Minibinder swaps against a peptidase M24 domain protein

A tryptophan on a strand marks this site on the peptidase M24 domain-containing protein from Atribacteria bacterium, the target of a 63-residue minibinder. All structures here were modelled and all effects on binding predicted, with nothing measured.

Target sequence: MVVTCAERYGLIVNLSRLVHFGEIAEELMDKLRAVAKVDASFITNTRPGKKVVDIFQEGIRTYGEVGYPGEWKLHHQGGATGYEARDYIATSKINEVVQPNQAFAWNPSIKGVKSEDTIIVNETENEIITDDPEWPKVEVEYNGEKISRPGILVEG

Starting binder: GRIVRSGGLVIEAYPDGRLVIRPRDLRPDDRVRVSVYGADDRLLQAVVVTADRPVVTVDVRPR

Backbone model:
């Protein structure tokens, strides 16, 4: 797993990418699809005016839906980013509301996999500013919508 | 090896278990902190990649 934190124009962006050597076990692909769906729930719900605590709780419910109900407790789930790696982290007690033009980096994790990009919350949609067009993708469905997240680069 | 662009970097993965990480499209003052974790989530290596430090090699399979 390669986790990067870049600083450009005083803006800090976060992303994670997965590399695997050799044959991928079905369990690893199941975990990847599961964590990618949790990430899709975070990204989809991160819209102006939404309470961050509500977004966090929906992500926790999604962990349970995909079969990993306790994994959210092992790591933080991400939060707002800007001139620091995290301006705040989402928790069950956070009292923040998503603002227009705010940057977020959600990083849900299941042991051995992670899904993380940085988004800008534009007026009408979210922009994934760390998207890598050539990186392998996994497709998941959230609320009837198909959403692509970074997959695993396989060598061997 | 497989070569893929990611986050202003090029990542090359080789069959012998090496990752070679190079800057690509970095501005002179860009700093990219790269952390490489193994399958058990242990940190294997942490480095800062800049435009003038072009090659980082991480061996995820000890020799």
């Amino acid at each position: 797993m390669v986790v990067t934190c870049a600083e450009r124009y005083g803006l800090i962006v976060n992303l994670s990418r997965l590399v695997h050597f050799g044959e991928i076990a079905e369990e690893l692909m199941d975990k990847l699809r599961a964590v990618a769906k949790v990430d899709a729930s975070f990204i989809t719900n991160t819209r102006p005016g939404k309470k961050v605590v509500d977004i966090f709780q929906e992500g926790i419910r999604t962990y349970g839906e995909v079969g990993y109900p306790g994994e959210w407790k092992l790591h933080h789930q991400g939060g707002a980013t800007g001139y620091e790696a995290r301006d705040y982290i989402a928790t069950s007690k956070i009292n923040e509301v998503v603002q227009p033009n705010q940057a977020f980096a959600w990083n849900p994790s299941i042991k051995g996999v992670k899904s993380e990009d940085t988004i800008i919350v534009n007026e009408t949609e979210n922009e994934i500013i760390t998207d890598d067009p050539e990186w392998p993708k996994v497709e998941v469905e959230y609320n009837g919508e198909k959403i692509s997240r970074p997959g695993i680069l396989v060598e061997g | 090896g497989r070569i893929v662009r990611s986050g202003g970097l090029v990542i090359e993965a080789y069959p012998d278990g090496r990752l070679v990480i190079r800057p690509r499209d970095l501005r002179p003052d860009d700093r990219v902190r790269v952390s490489v974790y193994g399958a058990d989530d242990r940190l294997l290596q942490a480095v800062v990649v800049t435009a003038d430090r072009p090659v980082v090699t991480v061996d995820v399979r000890p020799r």

At the start, binder Val4, Ser6 and Ile11 rested against that tryptophan, Trp135. Binder Arg2 held target Leu153, Val154 and Glu155, while binder Ala13, Leu19 and Val60 gathered around target Phe21. Each design was made from, and compared with, the best design so far.

1. p.Asp25Leu left predicted affinity about the same. This loop position hydrogen-bonded to target Arg8 through its backbone, which leucine did as well as aspartate, so the charge appeared dispensable. The starting binder was retained.

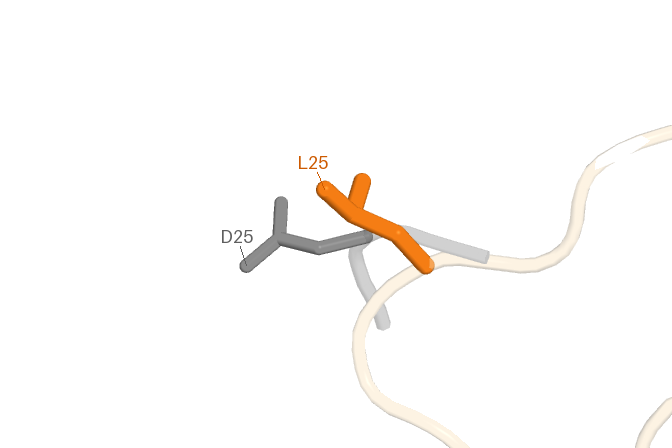
The p.Asp25Leu swap, with no target residue near enough to draw; close-ups show old side chains in gray, new ones in orange and target residues in blue. Throughout, dashed lines are the polar contacts of just the one model drawn; the text follows the consensus of the predictions, so the two can differ.

2. p.Val4Ala was expected to help. In the first strand, valine had touched target Glu134, Trp135 and Leu153; alanine kept the two hydrophobic partners. Binder Arg2 added contact with target Glu155, and binder Ser6 and Gly7 gained hydrogen bonds to target Arg17 and Arg8, respectively. A smaller side chain may have let the strand settle better. This became the best design so far.

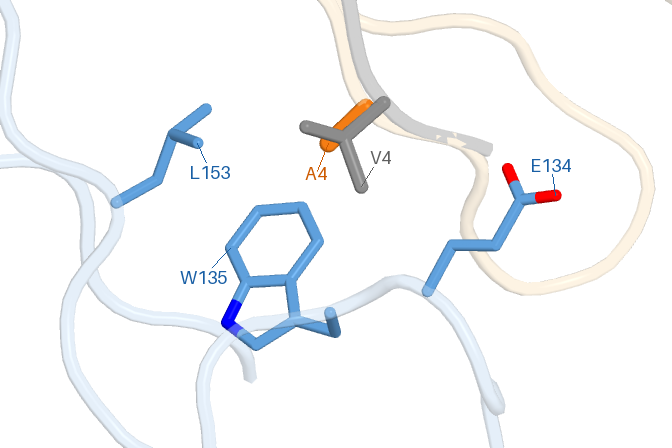
The p.Val4Ala swap with target Glu134, Trp135 and Leu153.

3. With p.Val49Pro, the modelled interaction was essentially unchanged. Neither residue, in the fifth strand, made lasting contact with the target. Gains at binder Leu9 and Ile11 came with losses at binder Arg2 and Gly7, and the swap was dropped.

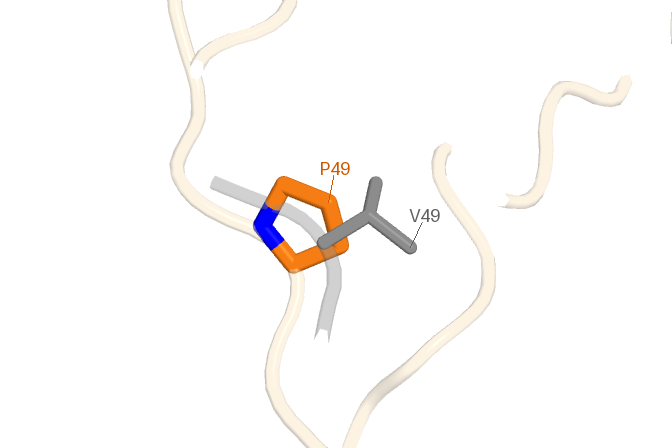
The p.Val49Pro swap, with no target residue in drawing range.

4. Predicted affinity decreased with p.Leu9Phe. Leucine in the second strand had no stable partner, whereas the ring reached target Leu15. However, binder Arg2 lost its packing against target Glu155, and binder Gly7 its bond to target Arg8. The extra bulk may have unsettled the neighbouring strand, and leucine stayed.

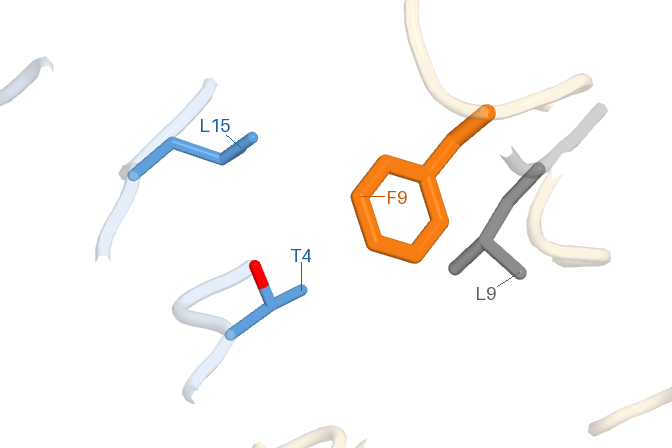
The p.Leu9Phe swap with target Thr4 and Leu15.

5. p.Arg5Leu was expected to hurt. This first-strand arginine had formed a salt bridge with target Glu134, while leucine lay against target Arg17 and Trp135. Binder Arg2 also lost its hydrogen bonds to target Val154 and Glu155. Nonpolar contact apparently could not replace these polar links, so arginine was kept.

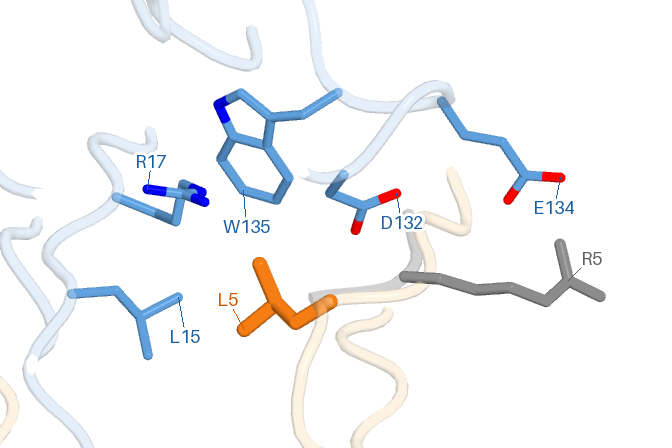
The p.Arg5Leu swap with target Arg17, Glu134 and Trp135.

6. p.Ser6Ala + p.Tyr14Phe + p.Gly17Gln + p.Ser35Glu made little difference to predicted affinity. Binder position 6 gave up contact with target Trp135 and hydrogen bonds to target Arg17 and Asp132. Binder Gln17 met target Phe21, binder Glu35 paired its backbone with target Thr4, and position 14 remained peripheral. Gains and losses may have cancelled; the set was not adopted.

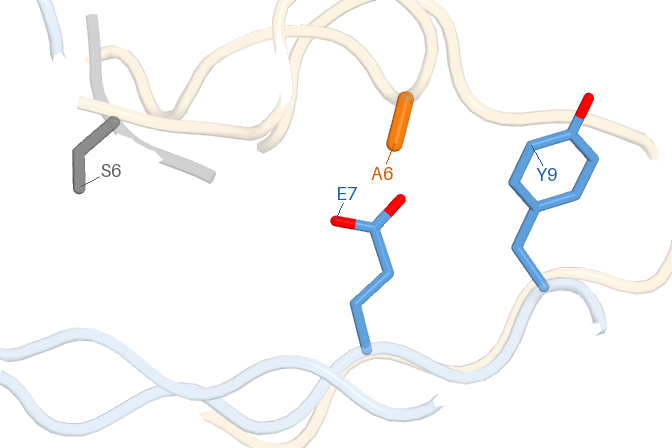
The p.Ser6Ala swap, with the old binder laid onto the new pose and target Glu7 and Tyr9 drawn.

7. The modelled interaction got much weaker with p.Ala4Leu + p.Pro15Phe + p.Arg33Gln + p.Val34Tyr. Binder Leu4 lacked alanine's contacts with target Trp135 and Leu153, and binder Arg2 lost much of its hold. Position 15 moved from target Glu155 to Gly156, while binder Gln33 and Tyr34 engaged target Cys5 and Thr4. Crowding at position 4 was plausible but not isolated. All four swaps were discarded.

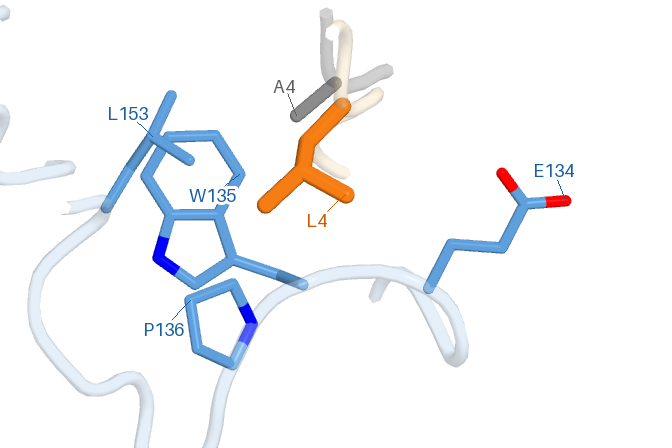
The p.Ala4Leu swap with target Glu134, Trp135, Pro136 and Leu153.

8. Predicted affinity increased with p.Ile3Glu. Isoleucine in the first strand had no consistent target contact, and glutamate only grazed target Leu153; elsewhere, binder Tyr37 gained contact with target Met1. A polar residue may suit a position so little engaged, but the contacts did not clearly explain the gain. Glu3 joined Ala4 in the best design so far.

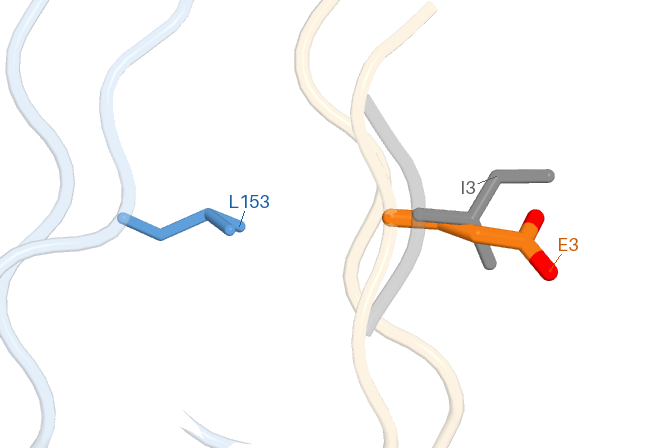
The p.Ile3Glu swap with target Leu153.

9. p.Ser6Ala + p.Gly8Asp + p.Tyr14Phe + p.Val47Ala was expected to enhance affinity. Glycine in the loop after the first strand had only brushed target Arg8, but aspartate lay against it and formed a salt bridge. Binder Asp41 also reached target Lys111 and Gly112. Binder Ala6 lacked serine's hydrogen bonds, Phe14 stayed marginal and Ala47 had no steady partner. The charge pair was a likely contributor, though it was not tested alone. All four swaps were carried forward.

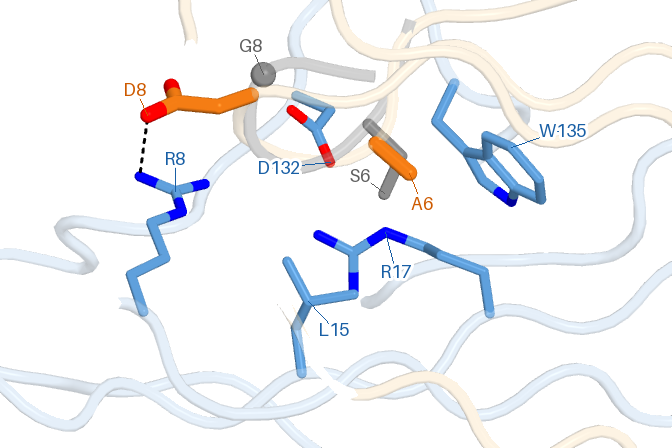
The p.Ser6Ala and p.Gly8Asp swaps with target Arg8, Arg17, Asp132 and Trp135.

10. With p.Asp8Gly + p.Asp29Ser + p.Ser35Glu + p.Arg63Gln, predicted affinity decreased. The salt bridge to target Arg8 disappeared, as did the contacts of binder Asp41. Binder position 35 switched its backbone pairing from target Thr4 to Val3, while positions 29 and 63 remained unengaged. This fitted a role for binder Asp8 without proving it, and the set was dropped.

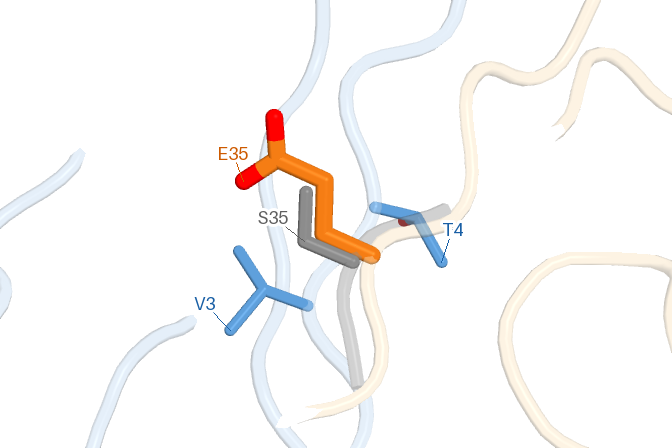
The p.Ser35Glu swap with target Val3 and Thr4.

11. p.Gly17Arg was expected to reduce affinity sharply. In the third strand, arginine packed against target Phe21, which glycine had scarcely reached, but binder Arg2 lost its links to target Leu153, Val154 and Glu155. Glutamine had been tolerated here alongside other swaps in design 6, so arginine's length or charge may have been the difficulty. Glycine remained.

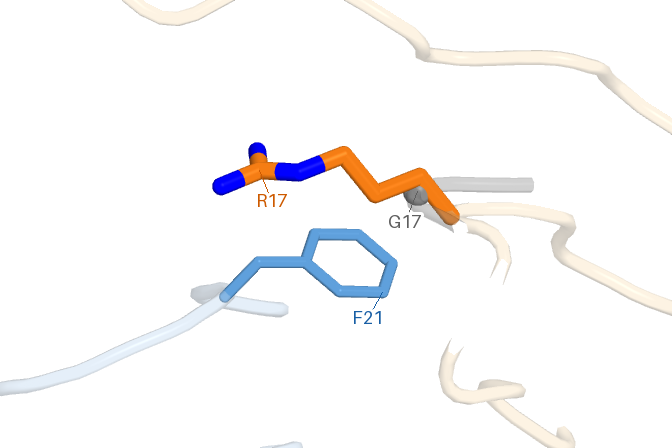
The p.Gly17Arg swap with target Phe21.

12. p.Leu9Phe, now on the newer background, made the modelled interaction much weaker. Leucine had lightly touched target Cys5, whereas phenylalanine pressed against target Thr4 and Leu15. Binder Gly7 lost its backbone hydrogen bond to target Asp132. As in design 4, the ring seemed to disturb the nearby loop, and it was not kept.

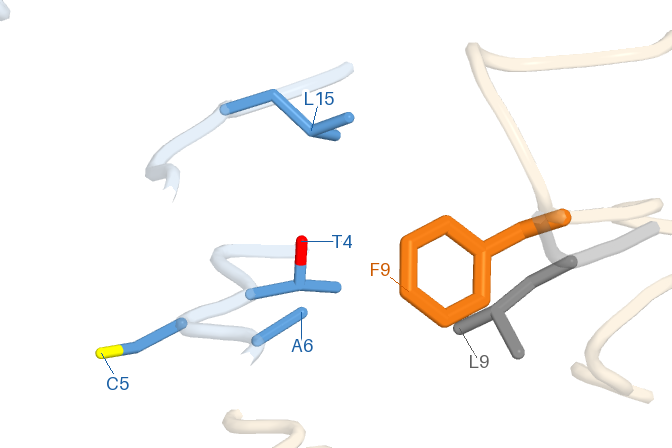
The p.Leu9Phe swap with target Thr4, Cys5, Ala6 and Leu15.

13. p.Asp8Tyr + p.Arg18Ala + p.Asp29Arg + p.Pro62Arg was expected to hurt. Binder Tyr8 made extensive contacts, including hydrogen bonds to target Thr4 and the backbone of target Val13 and Leu15, but the salt bridge to target Arg8 was gone. Binder Gly7 released target Asp132, and position 62 left target Met1; positions 18 and 29 stayed largely uninvolved. The losses apparently outweighed the ring's contacts, and none of the swaps was retained.

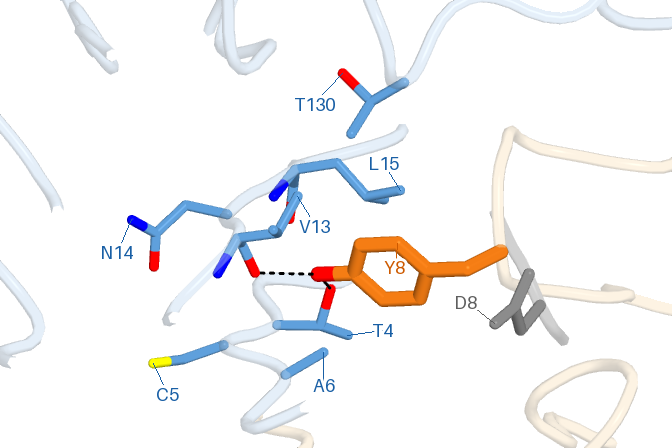
The p.Asp8Tyr swap with target Thr4, Ala6, Val13, Leu15 and Thr130.

14. Predicted affinity decreased steeply with p.Ala4His. Histidine kept alanine's contact with target Trp135 and also touched target Leu153, yet binder Arg2 lost its hold on target residues 153 to 155. With valine and leucine, this suggested there was little room for more than a methyl group. Alanine stayed.

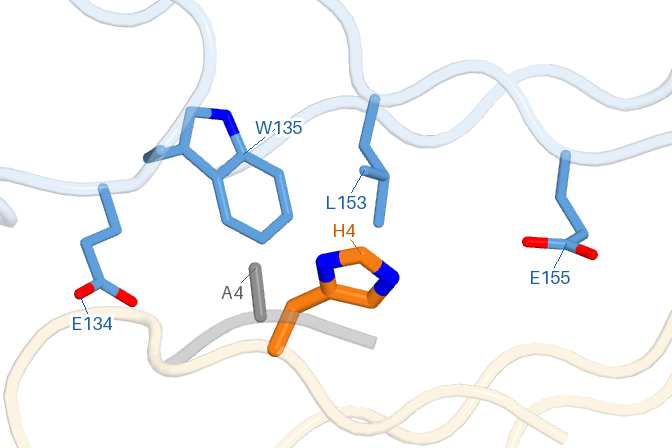
The p.Ala4His swap with target Glu134, Trp135, Leu153 and Glu155.

15. p.Val36Ile had no clear effect on the modelled interaction. Valine in the fourth strand skimmed target Val2, and isoleucine added only a faint touch on target Met1. The best design so far was unchanged.

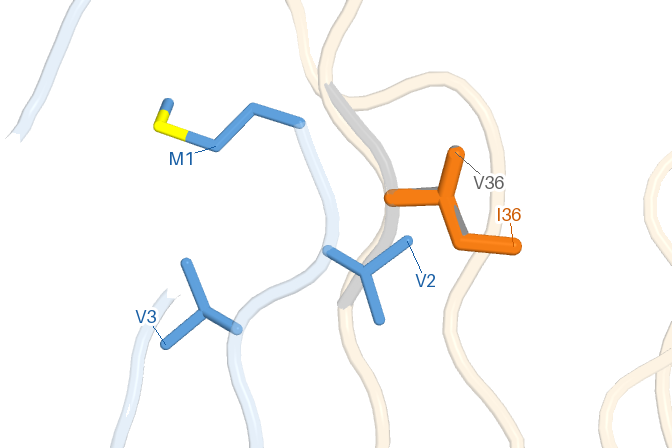
The p.Val36Ile swap with target Met1, Val2 and Val3.

16. p.Glu3Ile + p.Asp8Trp + p.Pro15Asn + p.Arg18Phe was expected to reduce affinity greatly. The binder shifted on the target. Binder Trp8 touched target Arg8, Val13 and Thr130 without a salt bridge, and binder Ile3 ended up near target Leu11 and Ile129. Binder Asn15 barely met target Glu155, Phe18 stayed peripheral, and Arg2 lost its main contacts. No single swap could be blamed, and the set was discarded.

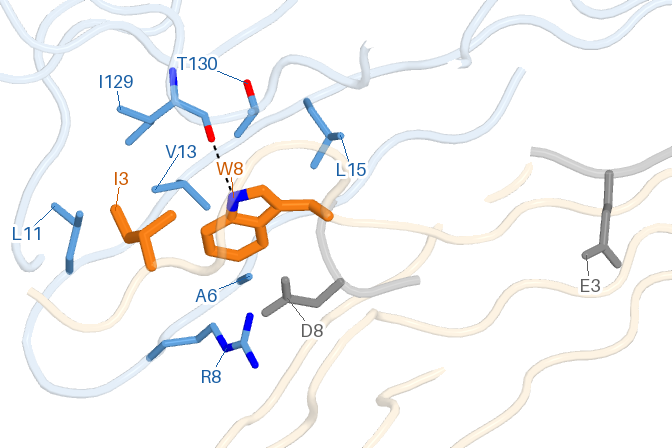
The p.Asp8Trp and p.Glu3Ile swaps with target Arg8, Leu11, Val13, Ile129 and Thr130.

Design 9 was the best overall, with a confidently modelled interface and much higher predicted affinity than the start. It carried p.Ile3Glu + p.Val4Ala + p.Ser6Ala + p.Gly8Asp + p.Tyr14Phe + p.Val47Ala.

Final binder: GREARAGDLVIEAFPDGRLVIRPRDLRPDDRVRVSVYGADDRLLQAAVVTADRPVVTVDVRPR

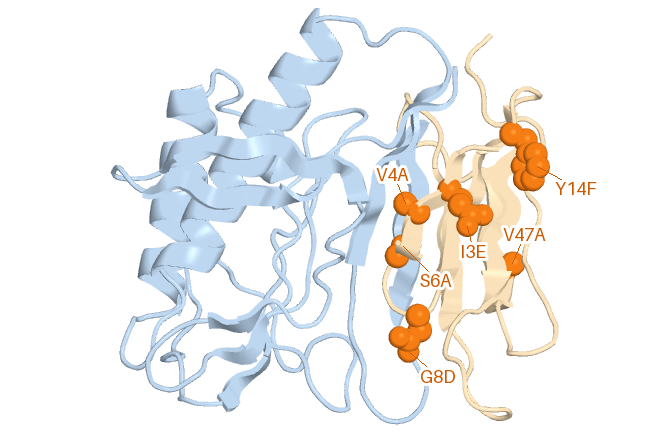
The whole final complex, with the target in pale blue, the binder in pale orange and side chains that differ from the start as orange spheres.

The predictions favored a close-fitting first strand: a small Ala4 and a hydrophobic Ile11 against target Trp135, with binder Arg2 along target Leu153 to Glu155. Arg2 was never swapped, but every design that lost its bond to target Val154 had lower predicted affinity. Glutamate was preferred to isoleucine at binder position 3, and arginine to leucine at position 5. In the following loop, the models favored Gly7 bonded to target Asp132 and, less certainly, an acidic residue at position 8 facing target Arg8.

The rest of the modelled interface relied on nonpolar binder Ala13, Leu19 and Val60 around target Phe21, and on backbone pairing of binder residues 33, 35 and 37 with target Ala6, Thr4 and Val2. The predictions argued against bulk at binder position 4, phenylalanine at 9, arginine at 17 and, tentatively, aromatic rings at 8. These larger side chains often added local contacts while established ones were lost elsewhere.